Reading the interface of a minibinder for a bacterial carbohydrate kinase

A tryptophan sits where a helix meets a strand edge in the target, a bacterial carbohydrate kinase FGGY C-terminal domain-containing protein. A 72-residue minibinder was modelled around it. Every structure and binding effect described here is a prediction, not a laboratory finding.

The target sequence was: MHVLPDFLGNRSPRADSHARGVISGLTLDVSFDNLARLYLATIQAVAYGTRHIIDALNSKGYGIKRIHACGGGTKNPLWLQEHADITGCDLYIAKESESVLLGAGVLAAVAAGKFSNIIEAMQAMSPRAEMIEPDRATSDFHGAKYEVFKLMYDHQQQYRQIMERSLVASEAA

The starting binder was: DVLDKAMEKAAKDAAKEIKKRGGKSYPEDAEDFVFINSSGPYQTIYVSNDDGEDITVQIPLADSLFKSIVNS

Structure prediction before any mutation:
């Protein structure tokens, strides 16, 4: 099952406000197992979107190999696993009790000039961060699903182009 | 509720796996990274450019997206 998460467009990296979500591989299965598979695919879609942003940045010369994360989503072990495995980045997570406040505090401290960068701020403000390594054994599988993720956008663009040509032909007639 | 149970079922094996991977370390050097805040209506991704300016990108929050898809 595959999800393209662009339900409200894709501001970055595509700058396409007309992008829409896609769900591929639906069946008539209404079991809890299939709902769980859809949830997994949705988590993966967000992680593929994150990878797409990181890949776009790295194509411009950023050397991003690490993610520092906070907030309620980091309490979800599925979010942790899929973000690490899909992006291939080491994941650095603040302790649960500090996670929500830490995000805002770090950004404020860097903006105020207290720290020269976000890494220094994170290290000073949350010394108890945990590190989660990606599982490299799933690299080929996620690479294949990432290719499907990118194709779903390209196919959606083709659908829009076909409909646009039809409307122009109808108006000319 | 049904959606919360499906979410818990999907996360069950990942909880065991993340425990196996867990380790406590900070990087000894400052390298380029992204910062992700997964609170609020969006997942917000922050990166600092070479001039120290923050670039922000938003993508849907996964749990909210899932519930919207199923309830549509």
């Amino acid at each position: 099952m595959h999800v393209l998460p662009d339900f409200l467009g894709n501001r970055s990296p595509r700058a396409d406000s007309h992008a829409r979500g896609v769900i591929s591989g639906l069946t008539l299965d209404v079991s809890f197992d299939n709902l769980a598979r859809l949830y997994l695919a949705t988590i993966q879609a967000v992680a593929y979107g994150t990878r797409h942003i990181i890949d776009a940045l790295n194509s411009k010369g950023y050397g991003i190999k690490r993610i520092h994360a906070c907030g309620g989503g980091t309490k979800n072990p599925l979010w942790l696993q899929e973000h690490a495995d899909i992006t291939g980045c080491d994941l650095y997570i603040a302790k649960e009790s500090e996670s929500v406040l830490l995000g805002a505090g770090v950004l404020a401290a860097v903006a105020a000039g207290k720290f020269s960068n976000i890494i220094e701020a994170m290290q000073a403000m949350s010394p108890r961060a945990e590190m989660i390594e990606p599982d490299r054994a799933t690299s080929d599988f996620h690479g294949a699903k990432y290719e499907v993720f990118k194709l779903m956008y390209d196919h959606q663009q083709q659908y829009r182009q076909i409909m646009e040509r039809s409307l122009v032909a109808s108006e000319a007639a | 509720d049904v959606l919360d149970k499906a979410m818990e079922k999907a996360a069950k094996d990942a909880a065991k796996e993340i425990k196996k991977r867990g380790g406590k370390s900070y990087p000894e050097d400052a390298e380029d990274f992204v910062f992700i805040n997964s609170s609020g209506p969006y997942q917000t991704i922050y990166v600092s450019n070479d001039d120290g300016e923050d670039i922000t990108v938003q993508i849907p929050l996964a749990d909210s997206l899932f519930k919207s898809i199923v309830n549509s």

The binder's first strand paired with the target's R66 to C70 strand, while binder Q43 hydrogen-bonded to the tryptophan, W79. Two binder helices covered neighbouring, largely nonpolar surfaces. Each step made two swaps in the running best, so neither could be judged alone.

The first step was Y26→R/S38→R. Benchmarked against the starting design, the variant ranked far lower for predicted binding. Loop residue Y26 had rested against the target's Q123 and P127, while S38 lay beside target W79 and hydrogen-bonded to the backbone of C70 and G73. Arginine may have been too long for the serine's niche, but no reliable pose emerged to show this.

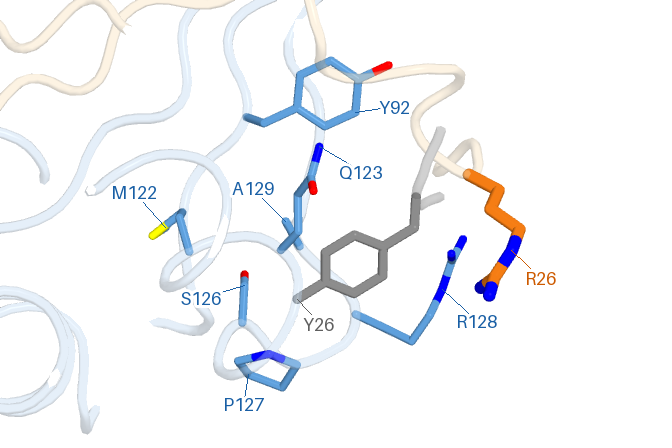
Y26→R is shown near the target's Q123, S126 and P127, with the old side chain gray, the new one orange and target residues blue. The close-ups each come from a single predicted structure, whose polar contacts are dashed; the text goes by what most predictions agree on, which may be fewer bonds.

Predicted binding under I18→F/Y26→H was impaired. In the first helix, I18 had fitted among the target's P77, L80, Q81 and I132, whereas phenylalanine met F115 and A124 instead. H26 only grazed target R128, and the start of the helix lost its contacts. The rigid ring perhaps could not use the isoleucine's seat.

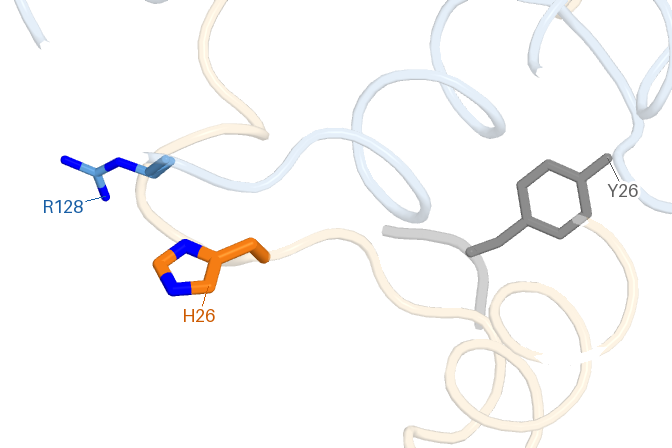
Y26→H is shown beside the target's R128, with the old binder laid onto the new pose.

With F33→Y/S39→D, the binder was predicted to bind more tightly. In the first strand, Y33 kept the phenylalanine's contacts with the target's R66, H68 and I119 and added Q123, partly polar surroundings that plausibly suit a hydroxyl. Loop residue D39 retained the serine's hydrogen bond to the backbone of target G72 and also touched G71. This variant became the running best.

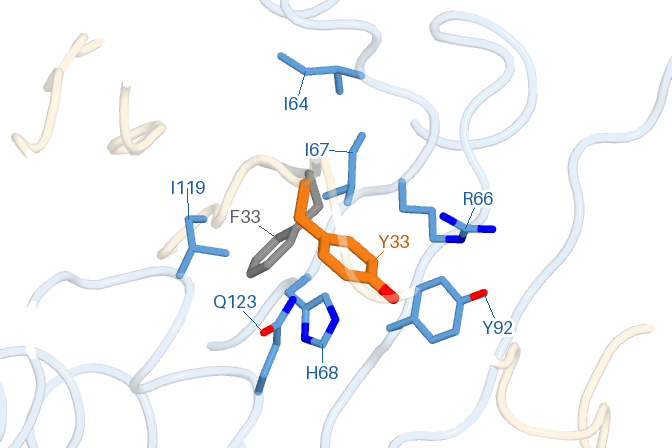
F33→Y is shown among the target's R66, H68, I119 and Q123.

The A15→V/Y33→F change seemed to hurt in the model. V15 touched the target's P77 as alanine had, and F33 kept all the tyrosine's neighbours, including Q123. Binder K9 and A10, however, lost contact with target A36. The branched valine may have nudged the first helix, or the hydroxyl may have been missed.

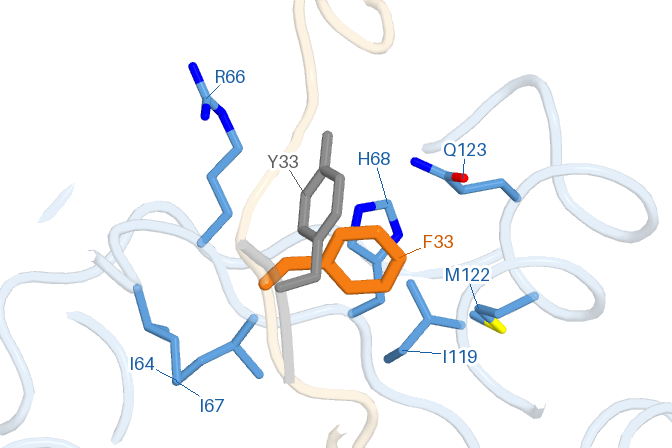
Y33→F is shown among the target's R66, H68, I119 and Q123.

Carrying P27→G/L65→F, the binder formed a predicted interaction far weaker than that of the running best. Proline had leaned on the target's Y92, which glycine hardly reached. In the second helix, F65 kept target F7 and T42 but traded P5 for V46. A looser loop or an oversized ring could have been responsible.

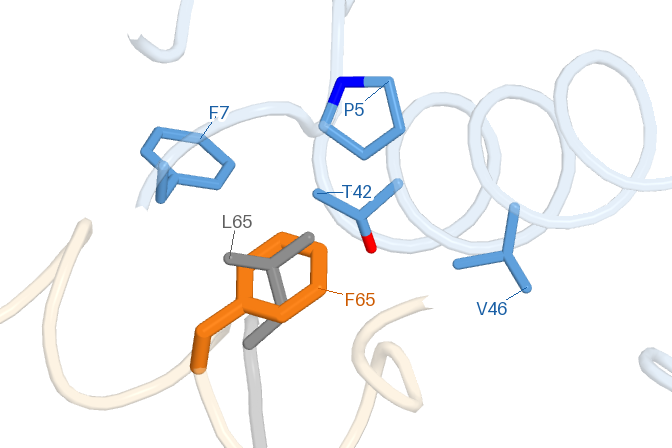
L65→F is shown with the target's P5, F7, T42 and V46.

Following D32→E/N37→G, the modelled complex was much less stable. D32 had touched the target's G63 and made a backbone hydrogen bond with K65, while N37 lay against target C70. Neither replacement held a steady contact, and the binder shifted. These positions flank the paired stretch of strand, so a longer side chain and a flexible glycine may have unsettled its ends.

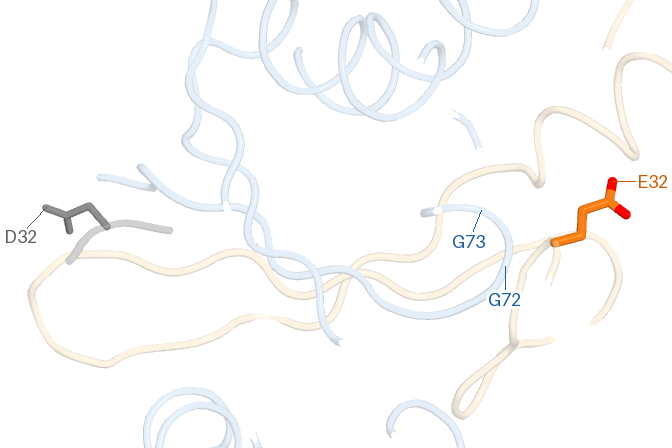
D32→E is shown with the target's G72 and G73, the old binder laid onto the new pose.

Against the running best, the N49→S/F66→Y variant ranked far lower for predicted binding. N49, in the second strand, had touched the target's Y62, and F66, in the second helix, had nestled among target L38, Y39 and T42. Burying a hydroxyl there could be costly, although the variant's placement was too uncertain to tell.

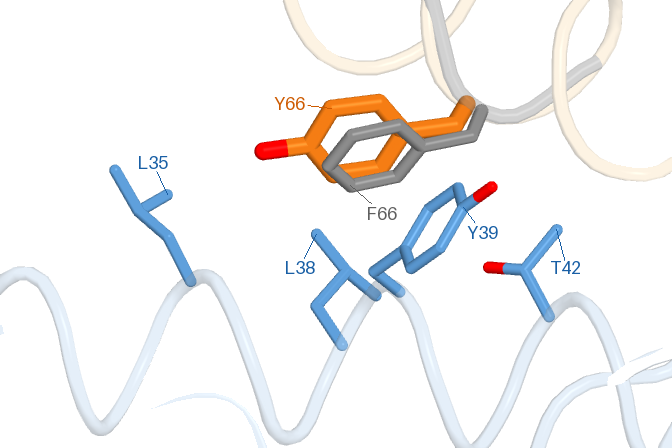
F66→Y is shown with the target's L35, L38, Y39 and T42.

Computed binding under A10→S/D32→N was greatly impaired. The more polar S10 kept the target's Y39 but lost A36, and binder K9 lost its salt bridge to target D33. N32 preserved the backbone bond to target K65 and hydrogen-bonded to the backbone of Y62 in place of touching G63. A loosened first helix was one possible cause.

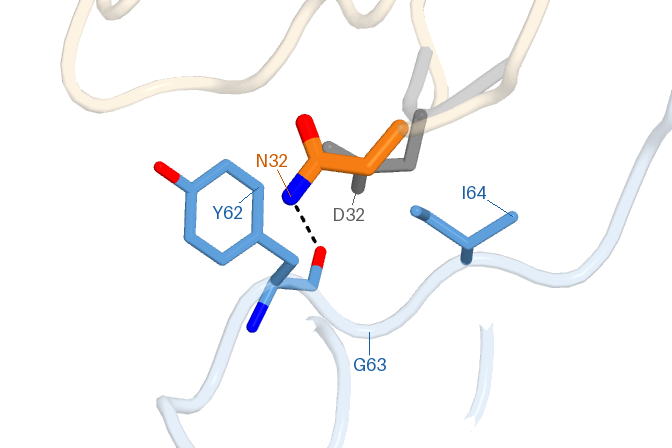
D32→N is shown beside the target's Y62, G63 and I64.

With Q43→R/G52→W, the binder was expected to bind far less tightly. In the second strand, Q43 had hydrogen-bonded to the target's T50, W79 and H83. Arginine still touched W79 but lost those bonds, presumably because it lacks glutamine's compact pairing of donor and acceptor. In the third strand, G52 had only brushed target S116 and N117, while W52 spread across R66, H68, Y92, I119 and Q123. The added contact did not rescue the pair.

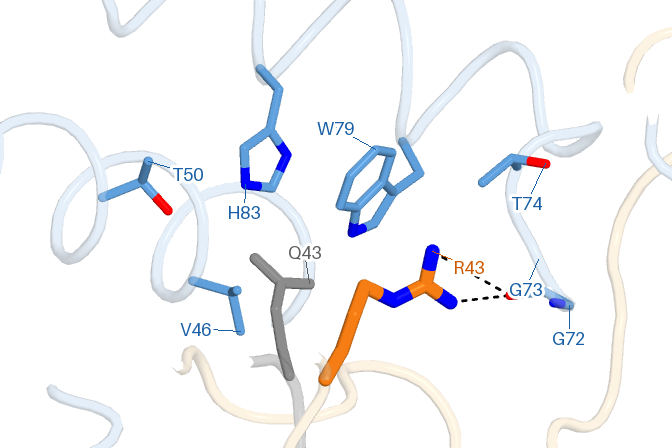
Q43→R is shown with the target's T50, W79 and H83.

The F66→L/V70→L change seemed to hurt predicted binding badly. Both sites lay in the second helix, F66 against the target's L38, Y39 and T42, and V70 against its L35. The leucines could not be placed with confidence. Since both swaps stayed nonpolar, shape probably mattered here as well as hydrophobicity.

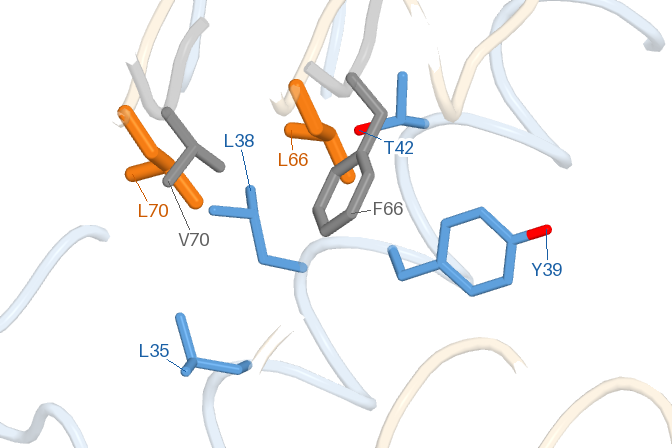
F66→L/V70→L is shown with the target's L35, L38, Y39 and T42.

Carrying I59→V/I69→M, the binder formed a weaker modelled interaction than the running best. In the third strand, I59 had covered the target's V46 and G49, whereas the shorter valine scarcely reached V46. In the second helix, M69 kept target F7 and I23 and added T42. Binder Q43 also lost its hydrogen bond to target T50, so a poorer fit near the centre may have outweighed that addition.

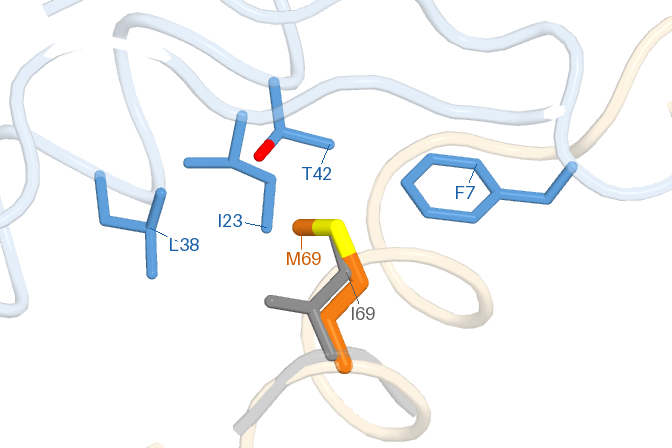
I69→M is shown among the target's F7, I23, L38 and T42.

Following V57→F/Q58→E, the complex was predicted to be more stable. In the third strand, F57 kept the valine's contacts with the target's S12 and I53 and extended to L57. Q58 had lacked a steady partner, but E58 formed a salt bridge with target R11. Fuller nonpolar cover and a complementary charge were both plausible contributors. These swaps were carried forward in the new running best.

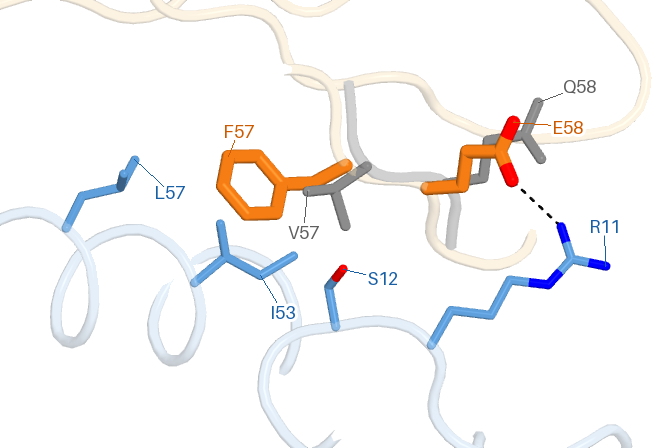
V57→F/Q58→E is shown with the target's R11, S12, I53 and L57.

Benchmarked against the running best, the K5→R/N37→D variant ranked about equally for predicted binding. R5, in the first helix, touched the target's F32 as lysine had, and D37 replaced asparagine against target C70. Similar shapes kept the same partners, and the swaps were not retained.

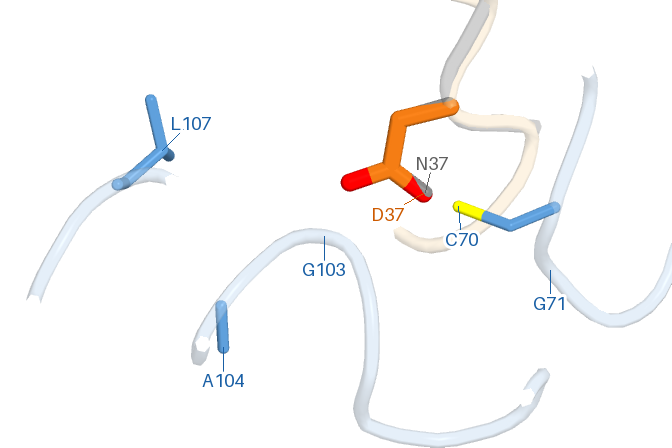
N37→D is shown near the target's C70, G71 and L107.

Modelled binding under E31→L/A62→P was impaired. Loop residue E31 had made no lasting contact, and leucine merely skimmed the target's Y62 and I119. P62 kept the alanine's contacts with target I43 and V46 and added W79, but binder K9 lost its salt bridge to target D33. Proline may have strained the second helix, though the new contacts did not explain the decline.

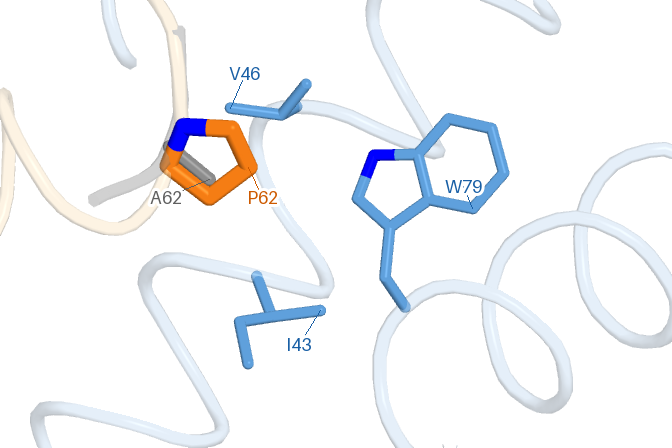
A62→P is shown with the target's I43, V46 and W79.

With A6→L/M7→F, the binder was predicted to bind far less tightly. L6 added the target's A36 to the alanine's partners, F32 and L35, while binder F7 met target Y39 as methionine had. Binder K9 lost its salt bridge and A10 lost target A36, suggesting that the extra bulk had levered the first helix away.

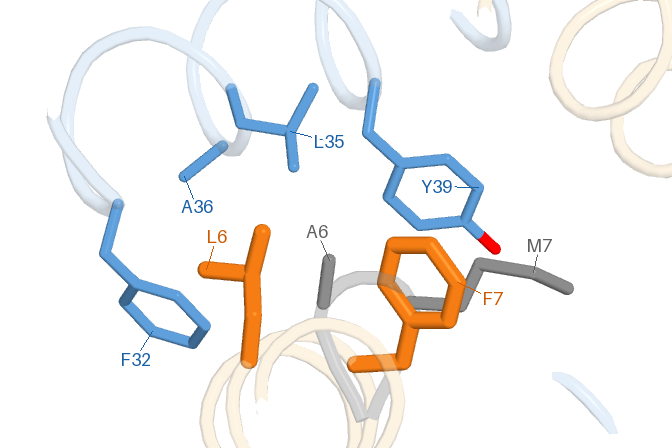
A6→L/M7→F is shown against the target's F32, L35, A36 and Y39.

The best design overall carried F33→Y/S39→D/V57→F/Q58→E and ranked far above the start for predicted binding, with a confidently modelled interface.

Its sequence was: DVLDKAMEKAAKDAAKEIKKRGGKSYPEDAEDYVFINSDGPYQTIYVSNDDGEDITFEIPLADSLFKSIVNS

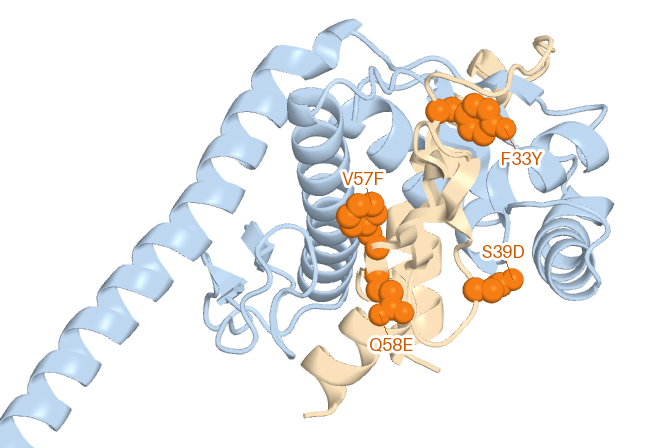
The final complex is shown with the target pale blue, the binder pale orange and side chains that differ from the start as orange spheres.

The predictions favored a binder that pairs with the target's strand through D32, V34, I36 and S38, with serine and glutamine at binder positions 38 and 43 beside target W79. The first helix fared best with small A6, A10 and A15, branched I18, and K9 and R21 opposite the target's acidic D33 and D85. Binder I59, L65, F66, I69 and V70 supplied closely fitted nonpolar cover. The favored additions, made in pairs, were Y33 near target Q123 with D39 near G71, and F57 over target I53 and L57 with E58 facing R11. The predictions argued, always through paired swaps, against crowding the first helix, placing arginine beside W79, replacing binder Y26, D32 or F66, and putting glycine at binder positions 27 or 37.